# Design review: a nanobody against an Oceanobacillus DUF910 family protein

Target, a DUF910 family protein from Oceanobacillus: MNSVYDVRMLLKRFGTFVYSRDRIGDLILMESELEELYKLGFISQQLYISGKLVLQKERNALEEAERGQSHE

Starting nanobody, numbered sequentially along the chain: EVQLVESGGGLVQPGGSLTLSCAASGSIGSNEAMAWYRQAPGKKRELVAGIRDNGNTHYADSVKGRFTISRDNAKNSVYLQMNSLRAEDTAVYYCAVISVDTAEVVHWGQGTLVTVSS

In silico complex, binder last:
């Protein structure tokens, strides 16, 4: 897992599409769906941790960008 | 090497029921899930339901409450009970094996056609 796109394609393979106008909210929902697949045993722990880190990194980057915009 | 053979497809009226079967020849590992996918005309193949060796299940939202996946480990077989069928359920249904390590389908069946029409 190297990108948010890779996580989105994984979730799509399991019939899950997370689309909204809220990019940060989408990342939160994608992490929740990824965790459920892991808990049910449809993906390995390594795949889950890798995807979770990718989603968290992107979420942190978007939140920092929003803070920067707020201080302009 | 695993081969998957589906059966049970056919023509059924809306509101009807149908049971699909998938027999696997060969070993399904503990790091693999079995699943049903479907492909309607002009659409991409989509997951319907999945099942692990321990009985844990996952369903697409469009079929929850109407379809039930089950597994018989002694027969190396997976079943899909389809109830309350609708015209939009018309598709070729594929049995599949998914690697838990990659989240990718590693084996596909040949497919069985289900037609829901009055």

All structures and binding outcomes here were predicted by computer rather than measured.

## N56S and I98R

The first variant combined N56S in CDR2 with I98R in CDR3, and predicted affinity fell sharply. In the starting design, N56 lay against target L40 and hydrogen-bonded to its backbone, while I98 rested on target F14. The variant could not be placed reliably on the target. A serine too short to keep the bond or a charge beside the aromatic ring could have been responsible, and neither swap was kept.

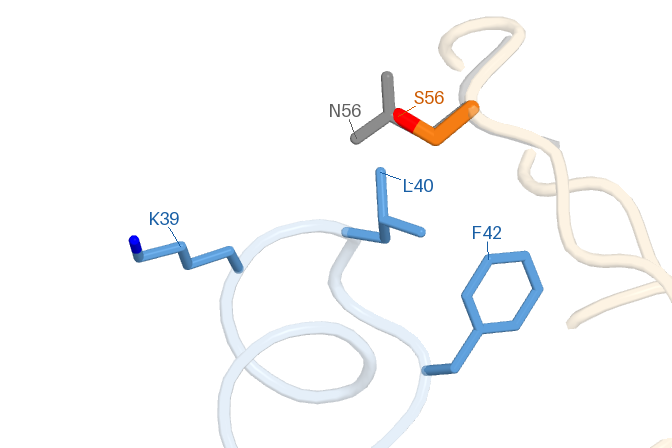
N56S near target K39, L40 and F42, with the old side chain in gray, the new one in orange and target residues in blue. Only one of the repeated predictions is pictured each time, with dashes for its possible hydrogen bonds; the discussion ignores those that don't recur across predictions.

## V106S

Swapping V106 in CDR3 for serine left predicted affinity essentially unchanged. Neither side chain made lasting contact with the target, which probably explained the tolerance. The starting sequence remained the working design.

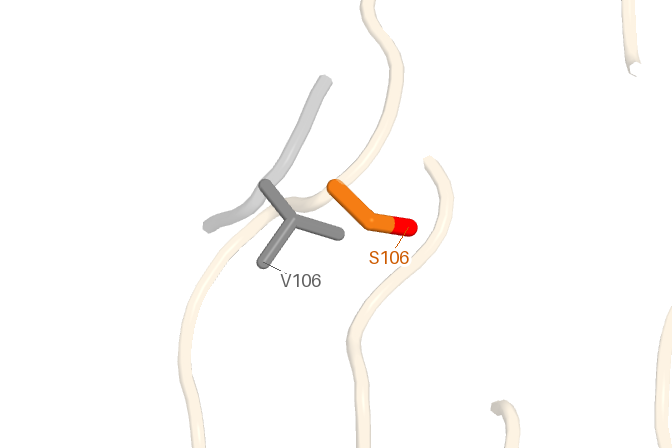
V106S, with no target residue close enough to be drawn.

## H58W and V100S

Together, H58W in CDR2 and V100S in CDR3 were computed to be unfavorable. H58 had hydrogen-bonded to the backbone of target F14 and nestled against F14, L37 and F42. Tryptophan kept both phenylalanine contacts and traded L37 for L40, but lost the bond.

V100 had covered target G41 through S44, whereas serine retained only the I43 contact and the main-chain hydrogen bond with S44. Target R13 gained a salt bridge with binder E104 and a backbone hydrogen bond from binder T102, but these apparently did not compensate. The pair was dropped.

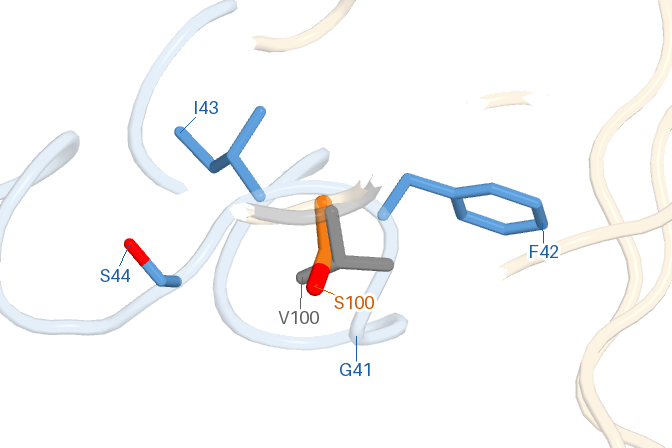
V100S beside target G41, F42, I43 and S44.

## N56G

The CDR2 swap N56G produced a large predicted loss and was discarded. Glycine removed the side chain that had bonded to the backbone of target L40, and no dependable binding pose emerged. The amide may have anchored the loop, although the added flexibility of glycine could also have mattered.

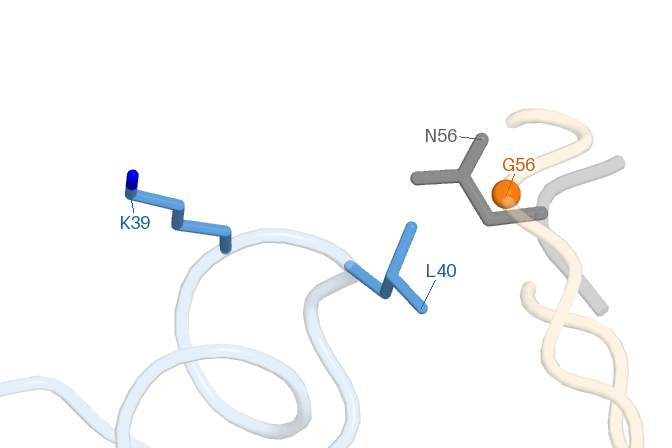
N56G near target K39 and L40.

## A33V and V106S

With A33V in CDR1 and V106S in CDR3, predicted affinity rose. Residue 33 sat against target F42 before and after, and valine plausibly offered that ring more nonpolar surface. Residue 106 still had no steady partner. Because V106S alone had been neutral, A33V was the likely source of the gain. Both swaps entered the working design.

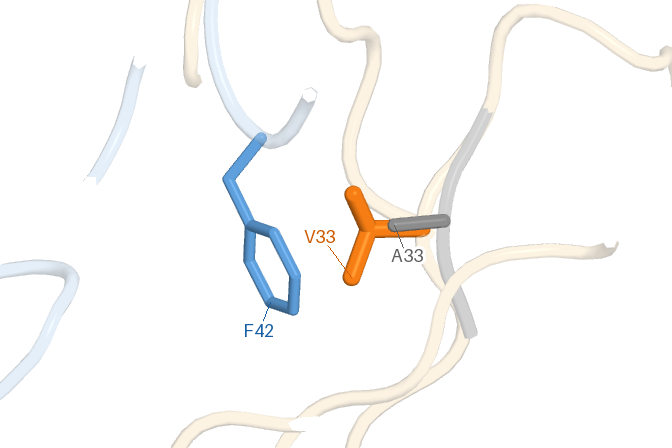
A33V beside target F42.

## A103V

In CDR3, A103V was predicted to stabilize the complex and was carried forward. Like alanine, valine contacted target L10 and F14, and its branched side chain probably filled this hydrophobic patch better. The backbone hydrogen bond from residue 103 to target R13 was absent in this model, as was the contact between binder I98 and target F14. In the framework, however, A60 now met target G15 and D61 hydrogen-bonded to the backbone of target F17, so the benefit may not have been purely local.

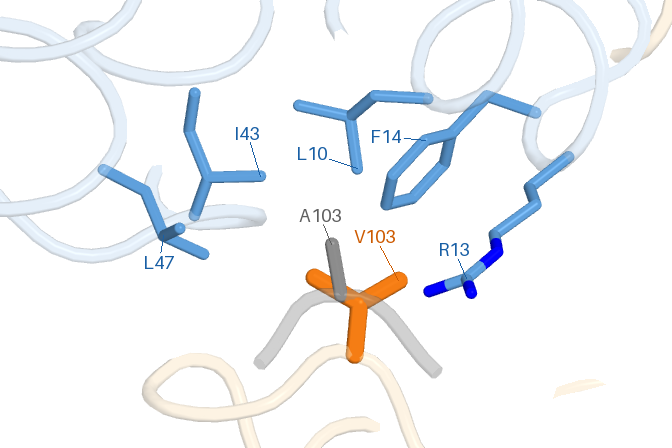
A103V among target L10, R13, F14, I43 and L47.

## G50Q

G50Q, in CDR2, lowered predicted affinity. Glycine had only grazed target F42, while glutamine reached both F14 and F42. Binder D61 also lost its bond to the backbone of target F17. Burying a polar amide between aromatic rings may have cost more than the added contact returned, and the working design kept glycine.

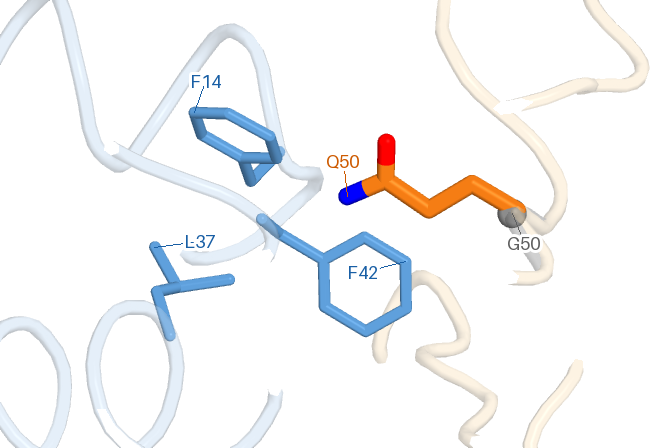
G50Q with target F14, L37 and F42.

## R52M and Y59L

The CDR2 swaps R52M and Y59L were computed to be strongly unfavorable. Methionine preserved the packing of R52 against target G41 and F42 but could not donate its hydrogen bond to the G41 backbone. Y59 had only brushed target F14, and leucine made no lasting contact. The missing bond was a plausible cause, though an effect of Y59L could not be excluded. Neither swap was retained.

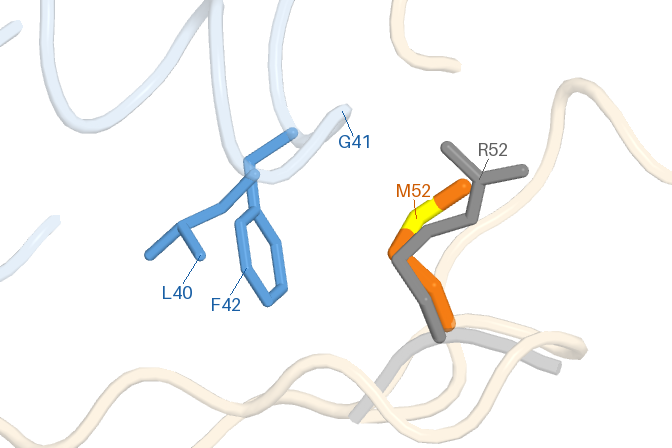
R52M near target L40, G41 and F42.

## R52L and T57L

Pairing R52L with T57L, also in CDR2, brought a steep predicted loss. Leucine at 52 still lay against target G41 and F42 without the hydrogen bond, while residue 57 stayed at the fringe of target L40 and F42. Binder A60 lost its contact with target G15, and D61 its bond to target F17. The variant was set aside. Both variants lacking R52 suggested that nonpolar packing could not replace its polar tip, although neither tested that position alone.

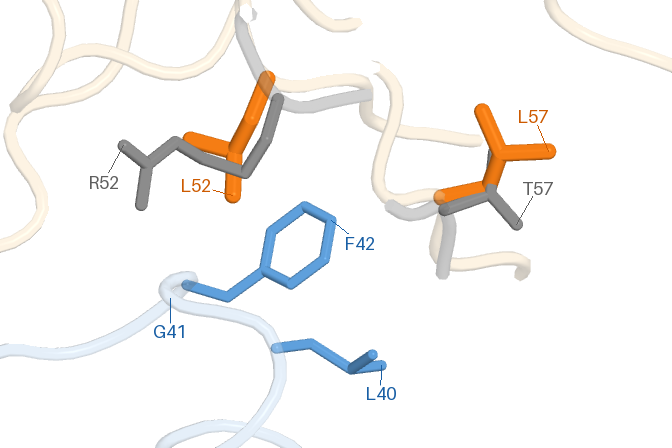
R52L and T57L near target L40, G41 and F42.

## G50F

G50F was predicted to destabilize the complex severely and was not adopted. The CDR2 glycine had made only glancing contact with target F42, and with phenylalanine no trustworthy pose was found. A rigid ring may simply have been too large for the available space.

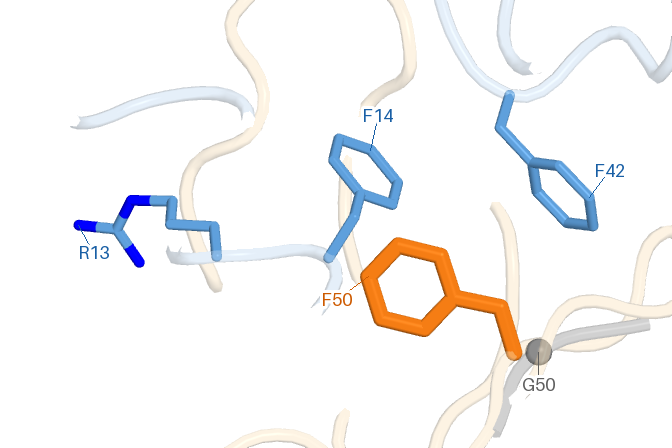
G50F with target R13, F14 and F42.

## N56G on the updated working design

N56G was tried again, now alongside V33, V103 and S106, and predicted affinity fell. This time a pose was retained, but glycine lost the hydrogen bond to target L40 and merely skimmed L40 and F42. The penalty was milder than before, perhaps because the rest of the interface gave more support. N56 stayed.

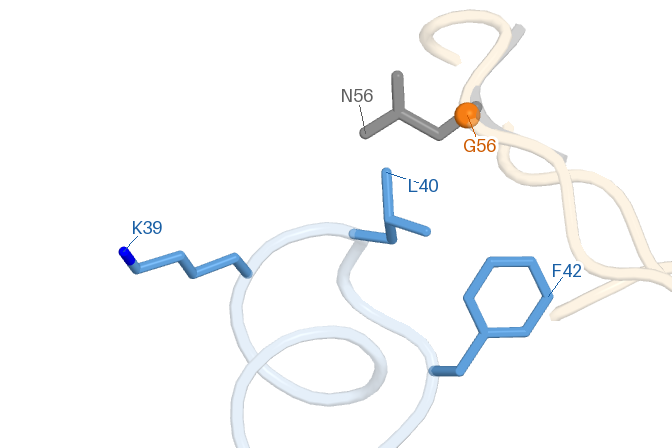
N56G near target K39, L40 and F42.

## T57A

The CDR2 swap T57A made no appreciable difference to predicted affinity. Threonine and alanine both had only marginal contact with target L40 and F42, suggesting that this side chain contributed little despite lying between the hydrogen-bonding N56 and H58. The working design was left as it was.

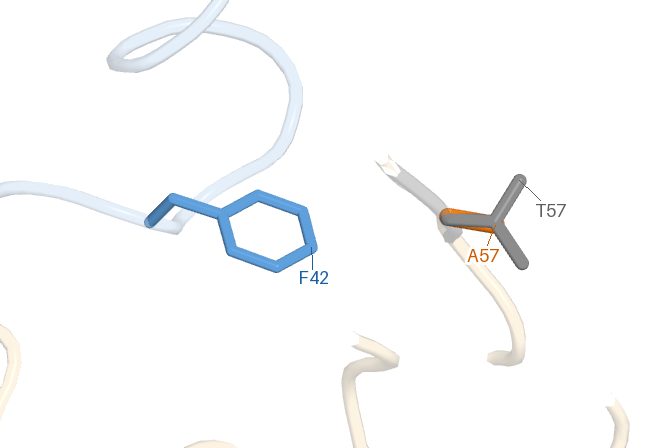
T57A near target F42.

## G50Y and I51V

When G50Y and I51V were introduced together in CDR2, predicted affinity dropped sharply. Both original residues had lightly touched target F42. The nanobody now shifted, with Y50 hydrogen-bonding to target D22 and lying against G25 and L29, while V51 had no steady partner. Binder L47, R52 and N56 lost their packing against target F14, F42 and L40, respectively. Given the G50F result, crowding by the ring seemed the likelier cause, and both swaps were rejected.

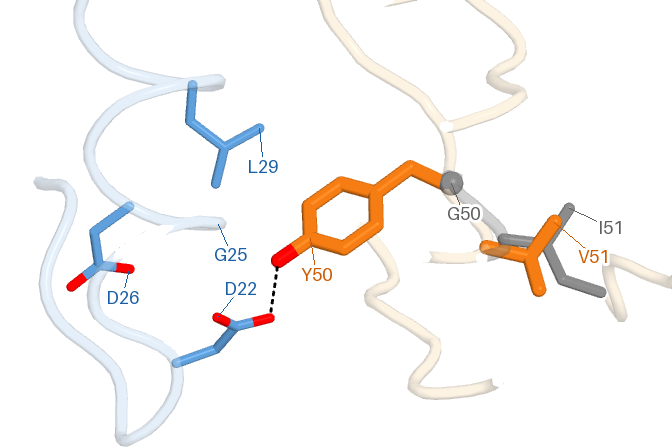
G50Y and I51V near target D22, G25, D26 and L29, with the old binder laid onto the new pose.

## H58Y

H58Y in CDR2 gave a large predicted loss. The local contacts did not explain it: tyrosine kept the bond to the backbone of target F14, still met F14, L37 and F42, and added a hydrogen bond to target T16. Binder T102 also gained a backbone bond to target R13. However, binder A60 and D61 lost their hold on target G15 and F17, so the larger ring may have displaced the neighboring framework. Histidine was retained.

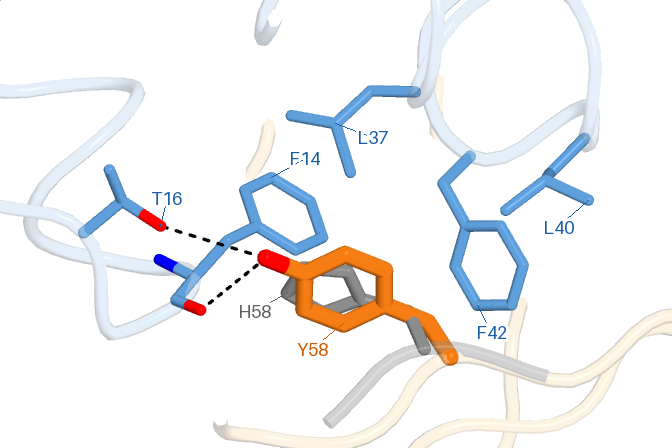
H58Y among target F14, T16, L37, L40 and F42.

## V103E

V103E in CDR3 was computed to be roughly neutral. Glutamate gave up the valine's contacts with target L10 and F14 and lay against the target's L47 instead, while binder V100 lost its main-chain bond with target S44. The contacts did not reveal why these losses cost so little. Valine stayed in the working design.

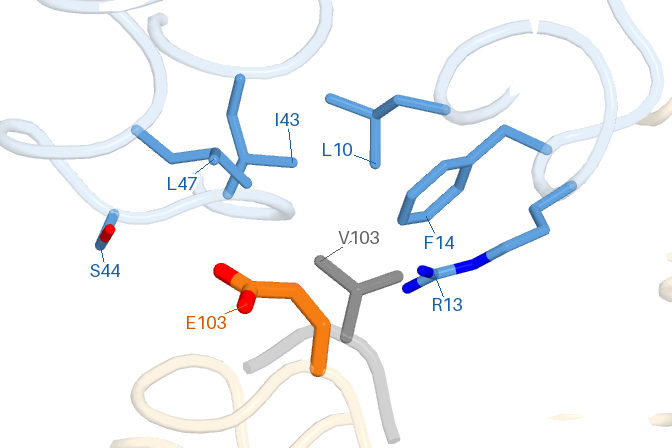
V103E among target L10, R13, F14, I43, S44 and L47.

## I98L

The CDR3 swap I98L yielded a predicted gain. Isoleucine had lost steady contact with the target when A103V was introduced, and leucine restored packing against target F14. The two side chains are equal in size, but leucine branches farther from the backbone, which probably put its methyl groups within better reach of the ring. L98 joined the working design.

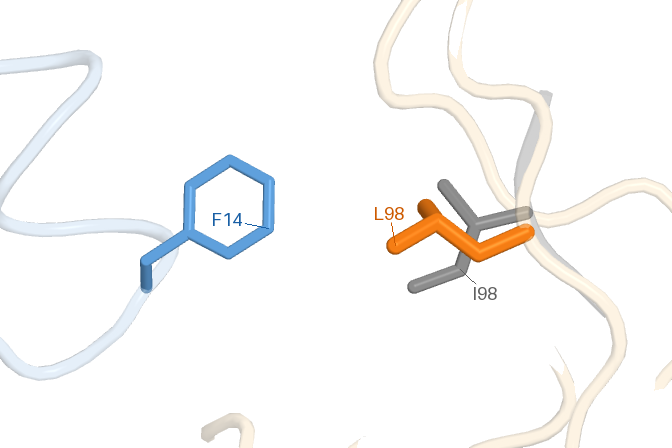
I98L beside target F14.

## G50L

With G50L in CDR2, predicted affinity held about level. Leucine packed against target F14 and F42, where glycine had scarcely reached F42, but binder L98 lost its F14 contact. The changes may have offset each other. A flexible nonpolar side chain thus seemed easier to accommodate here than an amide or a ring, but it offered no advantage and G50 was kept.

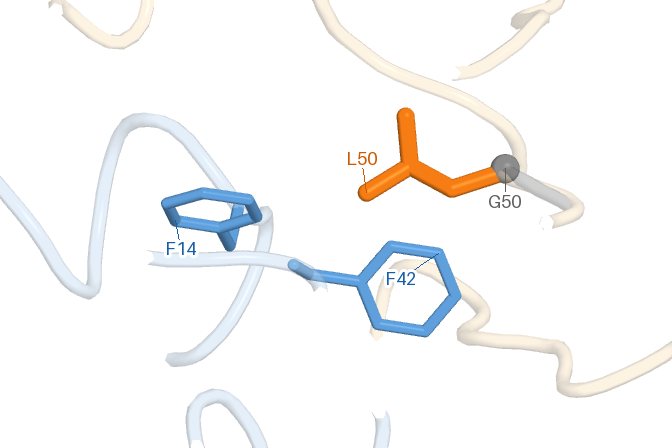
G50L with target F14 and F42.

## E104P

E104P, in CDR3, was predicted to destabilize the complex greatly and was not kept. Both residues only grazed target R13, but contacts changed elsewhere. Binder H58 lost target L37, and A60 and D61 lost their interactions with target G15. Binder Y37 bonded to the backbone of target R13 and L98 packed against that residue, while binder K44 came near the like-charged target K12. Proline may have reshaped the loop and tilted the nanobody, and removing a negative charge near R13 could have added to the cost.

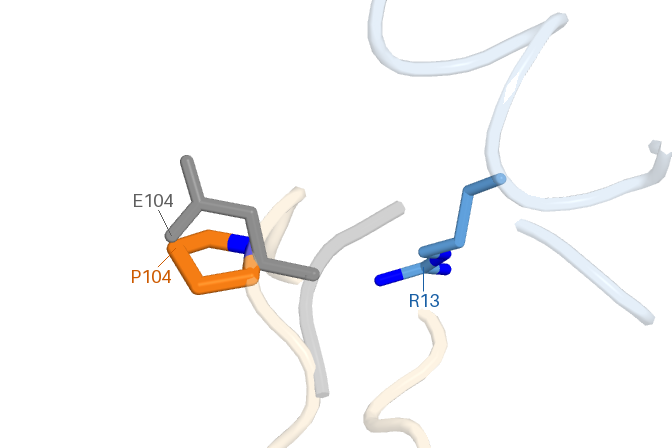
E104P near target R13, with the old binder laid onto the new pose.

## Y59K and V100I

Combining Y59K in CDR2 with V100I in CDR3 produced neither a clear predicted gain nor a loss. Residue 59 remained at the edge of target F14. Isoleucine at 100 preserved the packing against target F42 and I43 and the main-chain bond with S44, and it added packing against S44 to no evident benefit. Neither swap was carried forward.

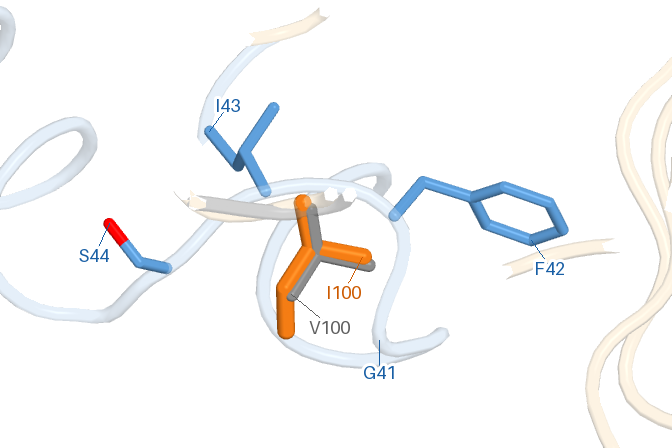
V100I beside target G41, F42, I43 and S44.

## The resulting design

The best design carried A33V, I98L, A103V and V106S. Its predicted affinity was far above that of the start, and its interface was modelled with confidence.

Final sequence: EVQLVESGGGLVQPGGSLTLSCAASGSIGSNEVMAWYRQAPGKKRELVAGIRDNGNTHYADSVKGRFTISRDNAKNSVYLQMNSLRAEDTAVYYCAVLSVDTVEVSHWGQGTLVTVSS

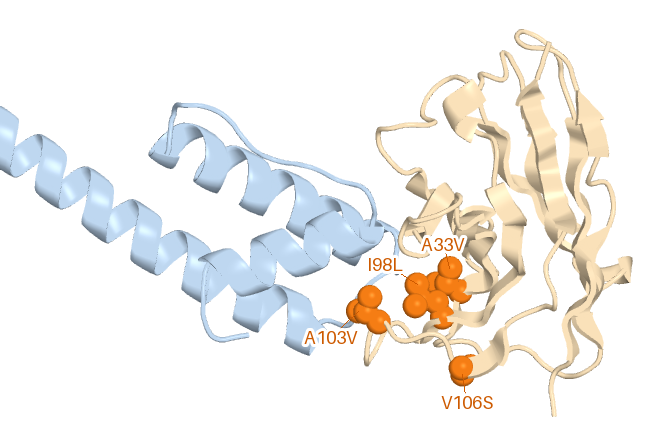
The whole final complex, with the target in pale blue, the binder in pale orange and side chains that differ from the start as orange spheres.

## What this target wants from a binder

The predictions favored moderately sized aliphatic side chains around target F14 and F42. In the final model, binder V33 and V100 met F42, while binder L47, L98 and V103 met F14. V103 also reached target L10 and R13, with a backbone hydrogen bond to the latter. The predicted gains came with small adjustments of size or branching at 33, 98 and 103, although 103 also tolerated glutamate.

Around this nonpolar center, the predictions favored hydrogen bonds to the target's backbone: binder R52 to G41, N56 to L40, H58 to F14, D61 to G15 and F17, and the main chain of V100 to S44. Every variant that replaced R52, N56 or H58 lost predicted affinity, though only the latter two were changed alone. Loss of A60 or D61 contacts also accompanied several unfavorable variants.

The predictions argued against aromatic rings or glutamine at binder position 50, larger rings at 58 and proline at 104. Glycine sufficed at 50, and there was latitude for alanine at 57, serine at 106, and lysine at 59 paired with isoleucine at 100. Overall, they favored refining the hydrophobic fit while preserving the hydrogen bonds around it.